# Shaping a nanobody against a Streptomyces helicase associated domain

A threonine near the end of a helix sits at the heart of this site on a helicase associated domain-containing protein from Streptomyces. All three binding loops of the starting nanobody, CDR1, CDR2 and CDR3, meet it.

Target sequence: ITPEAAARRRTSRIYPASPGLAHARAYATLNGHLACSKDTHHDGFALGDWLTQKRRAARQGRLSPTTAHALENLDPWWCPPWPHPWQRTYQQAKLHHHTGQDHCPTLQQWTEQQRTHWTTLHPTQQKLLSAIGIHPG

Starting nanobody: EVQLVESGGGLVQPGRSLTLSCAASGSISDSDHMGWYRQAPGKQRELVAAIVGDTTGYADSVKGRFTISRDNAKNSIYLQMNSLRPEDTALYYCARAKFINHPFDYWGQGTQVTVSS

The predicted pose of the binder on its target:
């Protein structure tokens, strides 16, 4: 059984919506993304842990398509191919860019690191940074 | 173009309530991601509440006290603020994005809420 065939077989089962999805929807409605820390709780629910488990399942081909589609609709980069801490900081930088708060010293330092090490970034990371005004050198 | 105008701010005592309104100059729909941000002096702008369709989200600091709602017929969103605290003192902004996970592309000028004895 290929990973693709195994994923399709699991996706032919319809799973009911889980409490985790409800919490993810509420979090994303407020924040516009799902790039929260592993320790994040939403109304007492361990959302960060739940998303970490879903990312692991997705990478192993074990995540139902219903759940994957729901998460993708909330945040197309909920399970990126690069490290999650990068995605989390990127979302902070994106927020500050859109709200005009670009002068946060911690994010400025992180931004300079991205510009300095631009060629080591995944091409999509480069595209995401460019869209918020961060360019190499 | 869409303009957003906030109203309903003021000076109130702790424990009291206020309702903020945000009127849009153009049509808003269920797919619009609407929200309230606030900024206290010397602090960064922070998310307070947001709504898209029937789904709402709230910052931990306001859960149980604030309620966001939308009235598409009036092209408006509202923020009902109960049990106000001095820490809620801030300039409150209405914001709109076309869809969830899109950048907020329209912002109001803000309405001041001051909670003080």
């Amino acid at each position: 059984i290929t990973p693709e065939a195994a994923a399709r077989r699991r996706t032919s089962r319809i799973y009911p919506a889980s409490p985790g999805l409800a919490h993810a929807r509420a979090y994303a409605t407020l924040n516009g993304h799902l790039a929260c820390s592993k320790d994040t709780h939403h109304d007492g629910f361990a959302l960060g842990d739940w998303l970490t488990q879903k990312r692991r399942a997705a990478r192993q081909g074990r995540l139902s398509p219903t759940t994957a589609h729901a998460l993708e609709n909330l945040d197309p980069w909920w399970c990126p191919p690069w490290p999650h801490p990068w995605q989390r900081t990127y979302q902070q930088a994106k927020l500050h860019h859109h709200t005009g708060q670009d002068h946060c010293p911690t994010l400025q330092q992180w931004t300079e690191q991205q510009r300095t090490h631009w060629t080591t970034l995944h091409p999509t990371q480069q595209k995401l940074l460019s869209a918020i005004g961060i360019h190499p050198g | 173009e869409v303009q957003l105008v906030e109203s309903g701010g003021g000076l109130v005592q702790p424990g009291r309530s206020l309702t903020l309104s945000c009127a849009a100059s153009g049509s808003i729909s269920d797919s619009d991601h609407m929200g309230w941000y606030r900024q206290a002096p010397g602090k960064q702008r922070e998310l307070v509440a947001a709504i898209v369709g029937d789904t709402t989200g709230y910052a931990d600091s306001v859960k149980g006290r604030f309620t966001i709602s939308r009235d598409n017929a009036k092209n408006s969103i509202y923020l009902q603020m109960n049990s106000l605290r001095p820490e809620d003192t801030a300039l409150y902004y209405c914001a709109r994005a076309k869809f969830i996970n899109h950048p907020f592309d329209y912002w109001g000028q803000g309405t001041q809420v001051t909670v003080s004895s």

Every structure and binding effect here comes from computation, not experiment. Residues are numbered sequentially along each chain, not by an antibody scheme.

The threonine is target Thr29. Binder His33 hydrogen bonds to its backbone, while binder Ala50, Val52, Thr55 and Ile100 gather around it. Each design below alters the best design so far, initially the starting nanobody.

## 1. Asn101 to Ser

Asn101 to Ser, placed in the starting nanobody, seems inconsequential for predicted binding. In CDR3, the asparagine rests against target Pro76. Serine instead hydrogen bonds to the backbone of target Gly32 and Leu74, and its own backbone bonds to target Lys94. Binder Trp107 meanwhile loses target Thr99, so gains and losses may cancel. Asn101 stays.

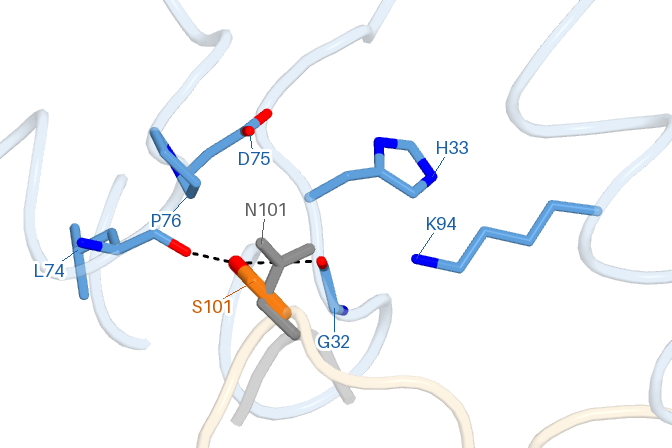
Asn101 to Ser, with the old side chain gray, the new one orange, and target residues including Gly32, Leu74, Pro76 and Lys94 blue. These views use one predicted model apiece and draw its polar contacts as dashes; the discussion ignores those that don't recur across predictions.

## 2. Thr55 to Ile, Tyr58 to Val and Pro103 to Asn

Together, Thr55 to Ile, Tyr58 to Val and Pro103 to Asn make for a far worse predicted binder. Beforehand, Thr55 in CDR2 lies against target Arg25 and Thr29, binder Tyr58 grazes target Leu30, and Pro103 in CDR3 meets target His98. The mutant cannot be placed reliably on the target, and no single mutation can be blamed. All are dropped.

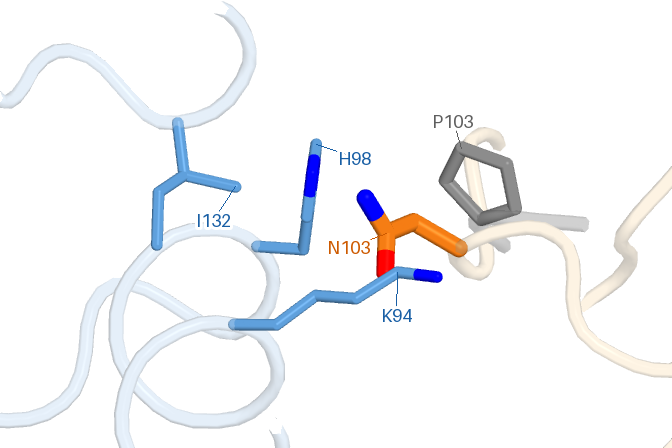
Pro103 to Asn beside target Lys94, His98 and Ile132.

## 3. Gly57 to Leu

The computed affinity with Gly57 to Leu falls far below that of the best design so far. This CDR2 glycine just brushes target Ala26, Thr29 and Leu30. With leucine, no trustworthy complex emerges, perhaps because there is too little room against the helix for a bulky side chain. Gly57 stays.

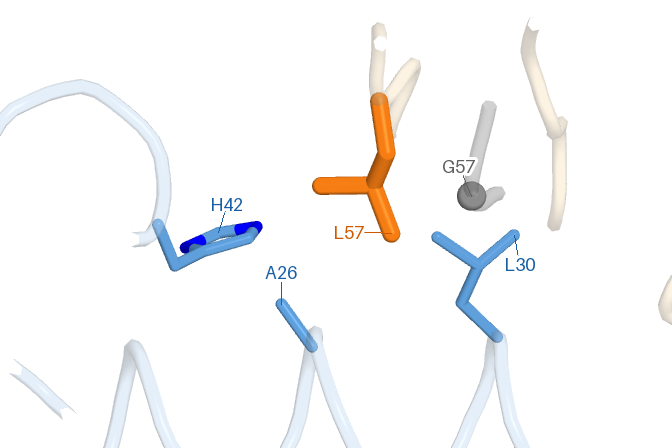
Gly57 to Leu beside target Ala26, Leu30 and His42.

## 4. His33 to Arg

Changing binder His33 to Arg appears highly favorable to predicted binding. The CDR1 histidine hydrogen bonds to the backbone of target Thr29, whereas arginine reaches the backbone of Leu30 as well. The last turn of a helix exposes carbonyl oxygens, which plausibly suit a long, positively charged hydrogen bond donor.

Elsewhere, the backbone of binder Asn101 gains a bond to target Lys94, while binder Arg45, Leu47 and Thr55 lose their packing with target Thr99, Asn31 and Thr29, respectively. This becomes the best design so far.

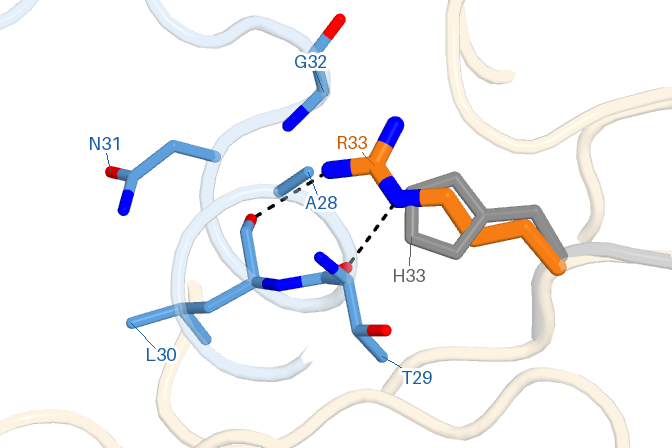
His33 to Arg near target Thr29, Leu30 and Asn31, with the old binder laid onto the new pose.

## 5. Thr55 to Val, Thr56 to Ala and Gly57 to Ala

Thr55 to Val, Thr56 to Ala and Gly57 to Ala make for an essentially unchanged binder in the prediction. Valine keeps the contact with target Arg25, and binder position 56 gives up its faint touch on the helix. Ala57 settles against target Ala26, Thr29 and Leu30, suggesting that a methyl group fits where leucine may not. The set brings no net benefit and is not kept.

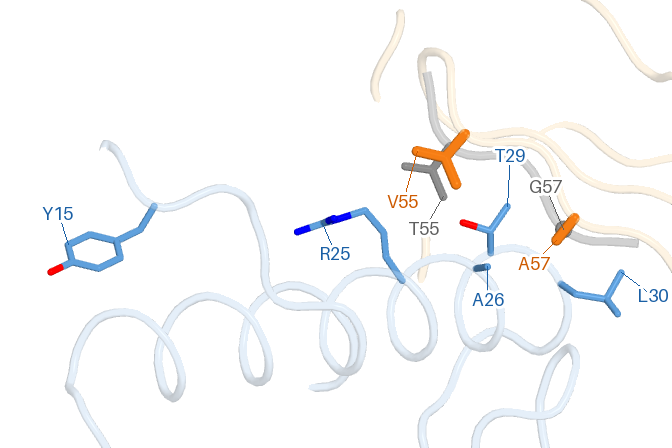
Thr55 to Val and Gly57 to Ala near target Arg25, Ala26, Thr29 and Leu30.

## 6. Asp54 to Lys, Thr55 to Phe and Thr56 to Phe

The predicted affinity conferred by Asp54 to Lys, Thr55 to Phe and Thr56 to Phe trails that of the best design so far. In CDR2, position 54 has no lasting target contact either way. The rings find no new partners: Phe55 still meets target Arg25, and Phe56 only skims target Ala26 and Thr29. Binder Asn101 loses its backbone bond to target Lys94, which may contribute to the decline. The set is discarded.

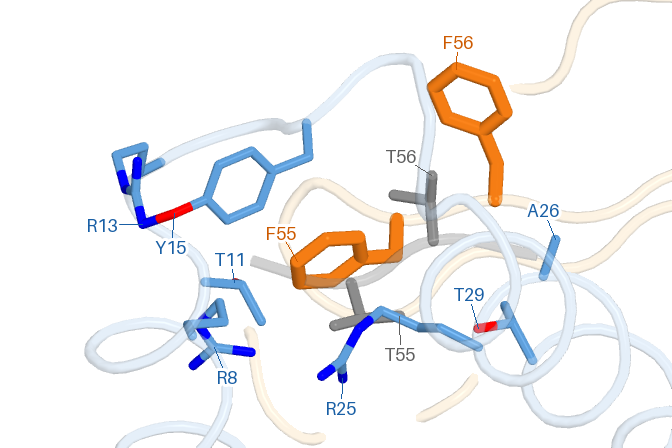
Thr55 to Phe and Thr56 to Phe near target Tyr15, Arg25, Ala26 and Thr29.

## 7. Thr55 to Val, Thr56 to Ala and His102 to Ala

It seems that Thr55 to Val, Thr56 to Ala and His102 to Ala are jointly favorable to modelled binding. Val55 retains target Arg25, Ala56 remains at the edge of the helix, and position 102 in CDR3 holds no stable contact before or after. Binder Ile100 shifts from target Thr29 to Gly32.

Design 5 shares the first two mutations, but it also alters Gly57, so the comparison does not isolate His102 to Ala. All three are carried forward.

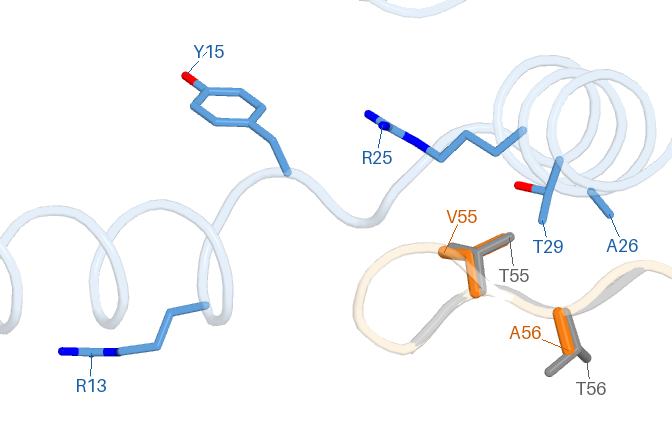
Thr55 to Val and Thr56 to Ala near target Arg25, Ala26 and Thr29.

## 8. Val52 to Ala

Val52 to Ala makes for a binder of about the same predicted strength. The CDR2 valine presses against target Thr29, which the shorter alanine scarcely reaches. That packing apparently contributes little by itself. Val52 stays.

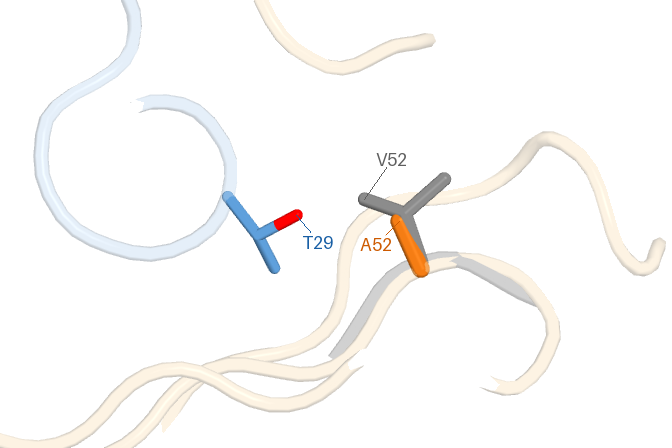
Val52 to Ala beside target Thr29.

## 9. Arg33 to Leu

The expected affinity with Arg33 to Leu lags far behind that of the best design so far. Arginine bonds to the backbone of target Thr29 and Leu30, while the leucine variant finds no dependable binding arrangement. A hydrocarbon side chain cannot donate those hydrogen bonds, a likely reason for the loss. Arg33 is retained.

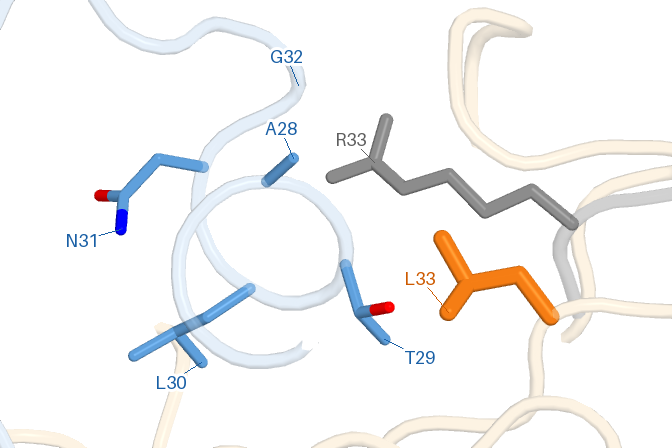
Arg33 to Leu beside target residues Ala28 through Gly32.

## 10. Val55 to Gly

Val55 to Gly appears unfavorable to predicted binding. Valine leans on target Arg25, but glycine only grazes target Thr29, and binder Val52 also loses its packing there. Position 55 probably benefits from a side chain that can lie along the arginine, and glycine may also loosen CDR2. Val55 stays.

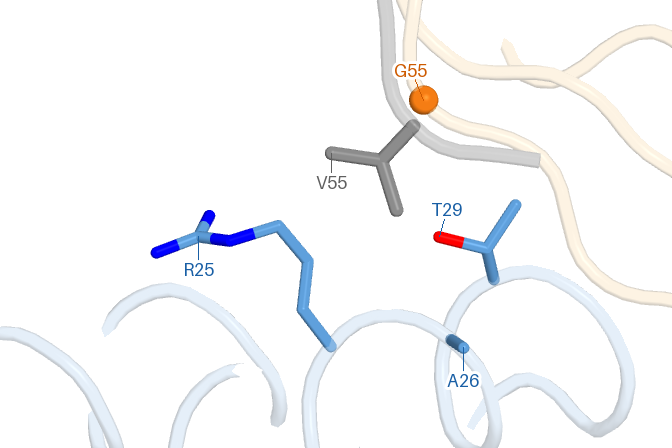
Val55 to Gly beside target Arg25, Ala26 and Thr29.

## 11. Ala59 to Gln

Ala59 to Gln makes for a binder with much the same computed affinity. Either residue at this CDR2 position makes only glancing contact with target Leu30, so the longer, polar side chain seems to find nothing useful. The mutation is not kept.

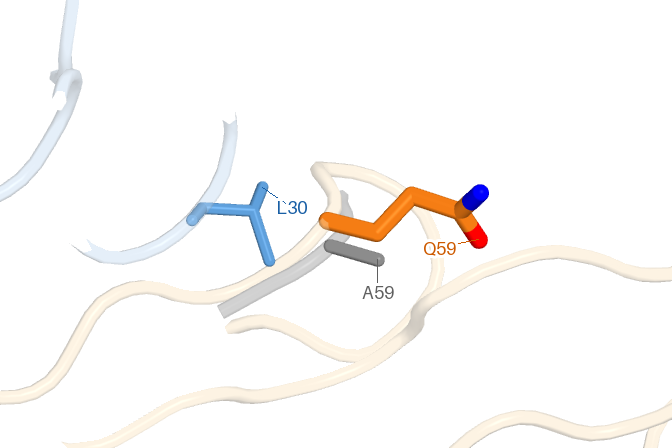
Ala59 to Gln beside target Leu30.

## 12. Asn101 to Ser

The predicted affinity conferred by Asn101 to Ser roughly equals that of the best design so far. Serine preserves the bond to target Lys94, understandably, since it comes from the binder's backbone. Packing against target Pro76 disappears, as does that between binder Val52 and target Thr29. The swap is thus neutral in this background too, and Asn101 remains.

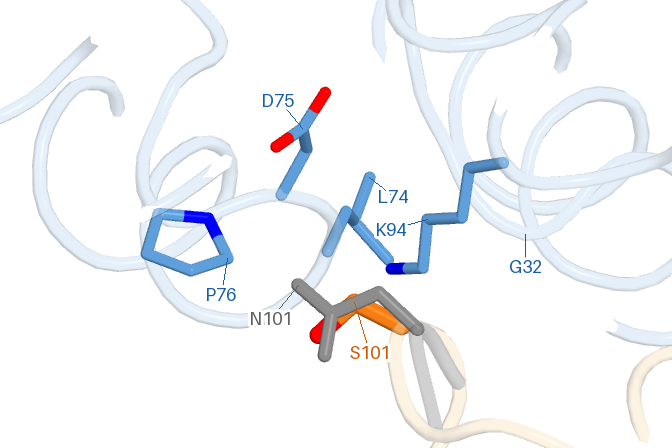
Asn101 to Ser near target Gly32, Leu74, Pro76 and Lys94.

## 13. Pro103 to His

Pro103 to His seems inconsequential for modelled binding. Both rings rest against target His98, suggesting that either can supply this contact. Binder Ile100 moves from target Gly32 back to Thr29 with no evident net effect. Pro103 stays.

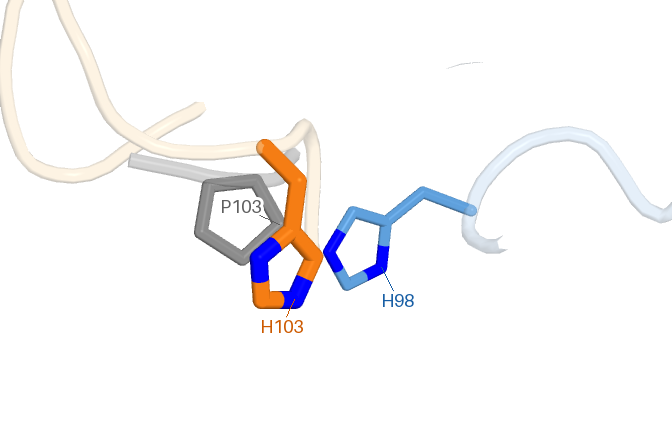
Pro103 to His beside target His98.

## 14. Phe99 to Ser

Against the target, Phe99 to Ser makes for a better predicted binder. Neither residue at this CDR3 position touches the target consistently, so the contacts do not explain the gain. A small polar side chain might help the loop present its neighbors, but that is conjecture. Ser99 is carried forward.

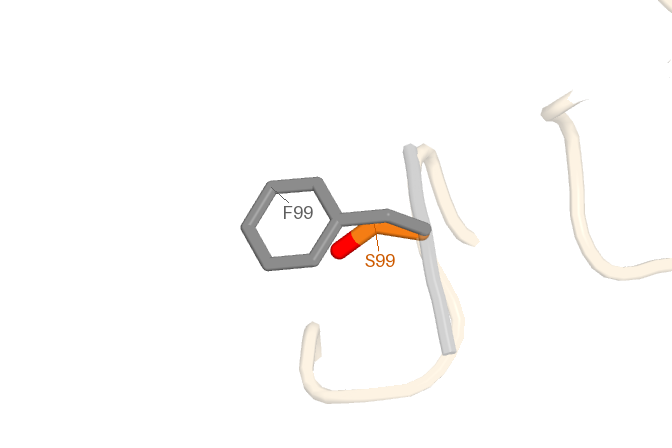
Phe99 to Ser, with no target residue close enough to be drawn.

## 15. Arg33 to Gln

The computed affinity with Arg33 to Gln trails that of the best design so far. Glutamine keeps the hydrogen bond to the backbone of target Thr29 but not Leu30, and binder Ile100 loses target Gly32. Like the original histidine, this shorter donor seems to do only part of arginine's job. Arg33 stays.

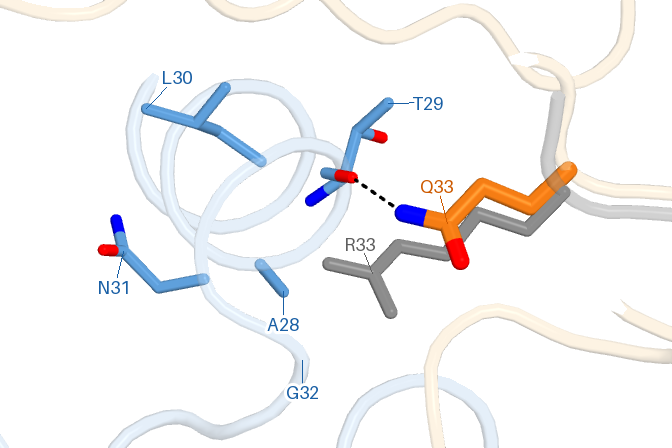
Arg33 to Gln beside target residues Ala28 through Gly32.

## 16. Val52 to Thr, Val55 to Tyr and Asn101 to His

Val52 to Thr, Val55 to Tyr and Asn101 to His together appear strongly unfavorable to predicted binding. Thr52 keeps the contact with target Thr29, and Tyr55 adds a hydrogen bond to its packing against target Arg25.

In the best design so far, Asn101 now hydrogen bonds to the backbone of target Gly32 and Leu74. Histidine trades those bonds for contact with target Pro76, keeping the backbone bond to target Lys94. That trade may be costly, though the three mutations cannot be judged separately. None is kept.

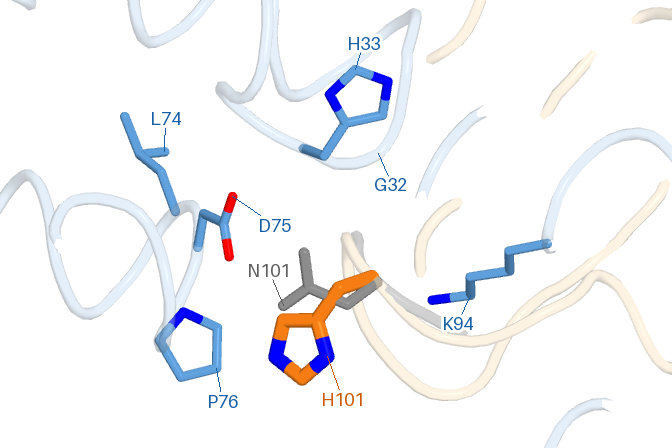
Asn101 to His near target Gly32, Leu74, Pro76 and Lys94.

## The best design and what the target wants

Design 14 is the best overall, with predicted binding far better than the start. It carries His33 to Arg, Thr55 to Val, Thr56 to Ala, Phe99 to Ser and His102 to Ala, and its interface is modelled with confidence.

Final nanobody: EVQLVESGGGLVQPGRSLTLSCAASGSISDSDRMGWYRQAPGKQRELVAAIVGDVAGYADSVKGRFTISRDNAKNSIYLQMNSLRPEDTALYYCARAKSINAPFDYWGQGTQVTVSS

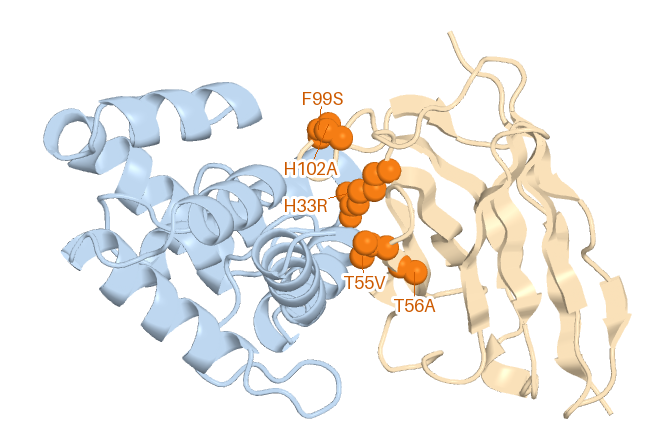
The whole final complex, with the target pale blue, the binder pale orange and side chains that differ from the start as orange spheres.

Above all, the predictions favor a long, positively charged donor at binder position 33, reaching the backbone of target Thr29 and Leu30. Arginine outranks histidine, glutamine and leucine there.

Along the same helix, they favor a compact CDR2: a modest side chain such as Val55 against target Arg25, Ala50 against target Thr29 and Leu30, and a small residue at binder position 57. Position 52 tolerates valine or alanine.

In the favored CDR3, hydrophobic Ile100 nestles among target Ala28, Gly32 and Leu74. A small polar residue, asparagine or serine, suits binder position 101 near target Gly32, Leu74 and Lys94, and proline or histidine at 103 covers target His98. Serine is preferred to phenylalanine at binder position 99. From the framework, Gln44 meets target Gln101, Leu47 meets target Leu30, and Lys63 forms a salt bridge with target Asp43, although no design tests these contacts.

The predictions argue against replacing binder Arg33, removing the side chain at 55 or putting bulk at 57. They also disfavor both combinations that add aromatic rings to CDR2, though neither isolates the rings as the cause.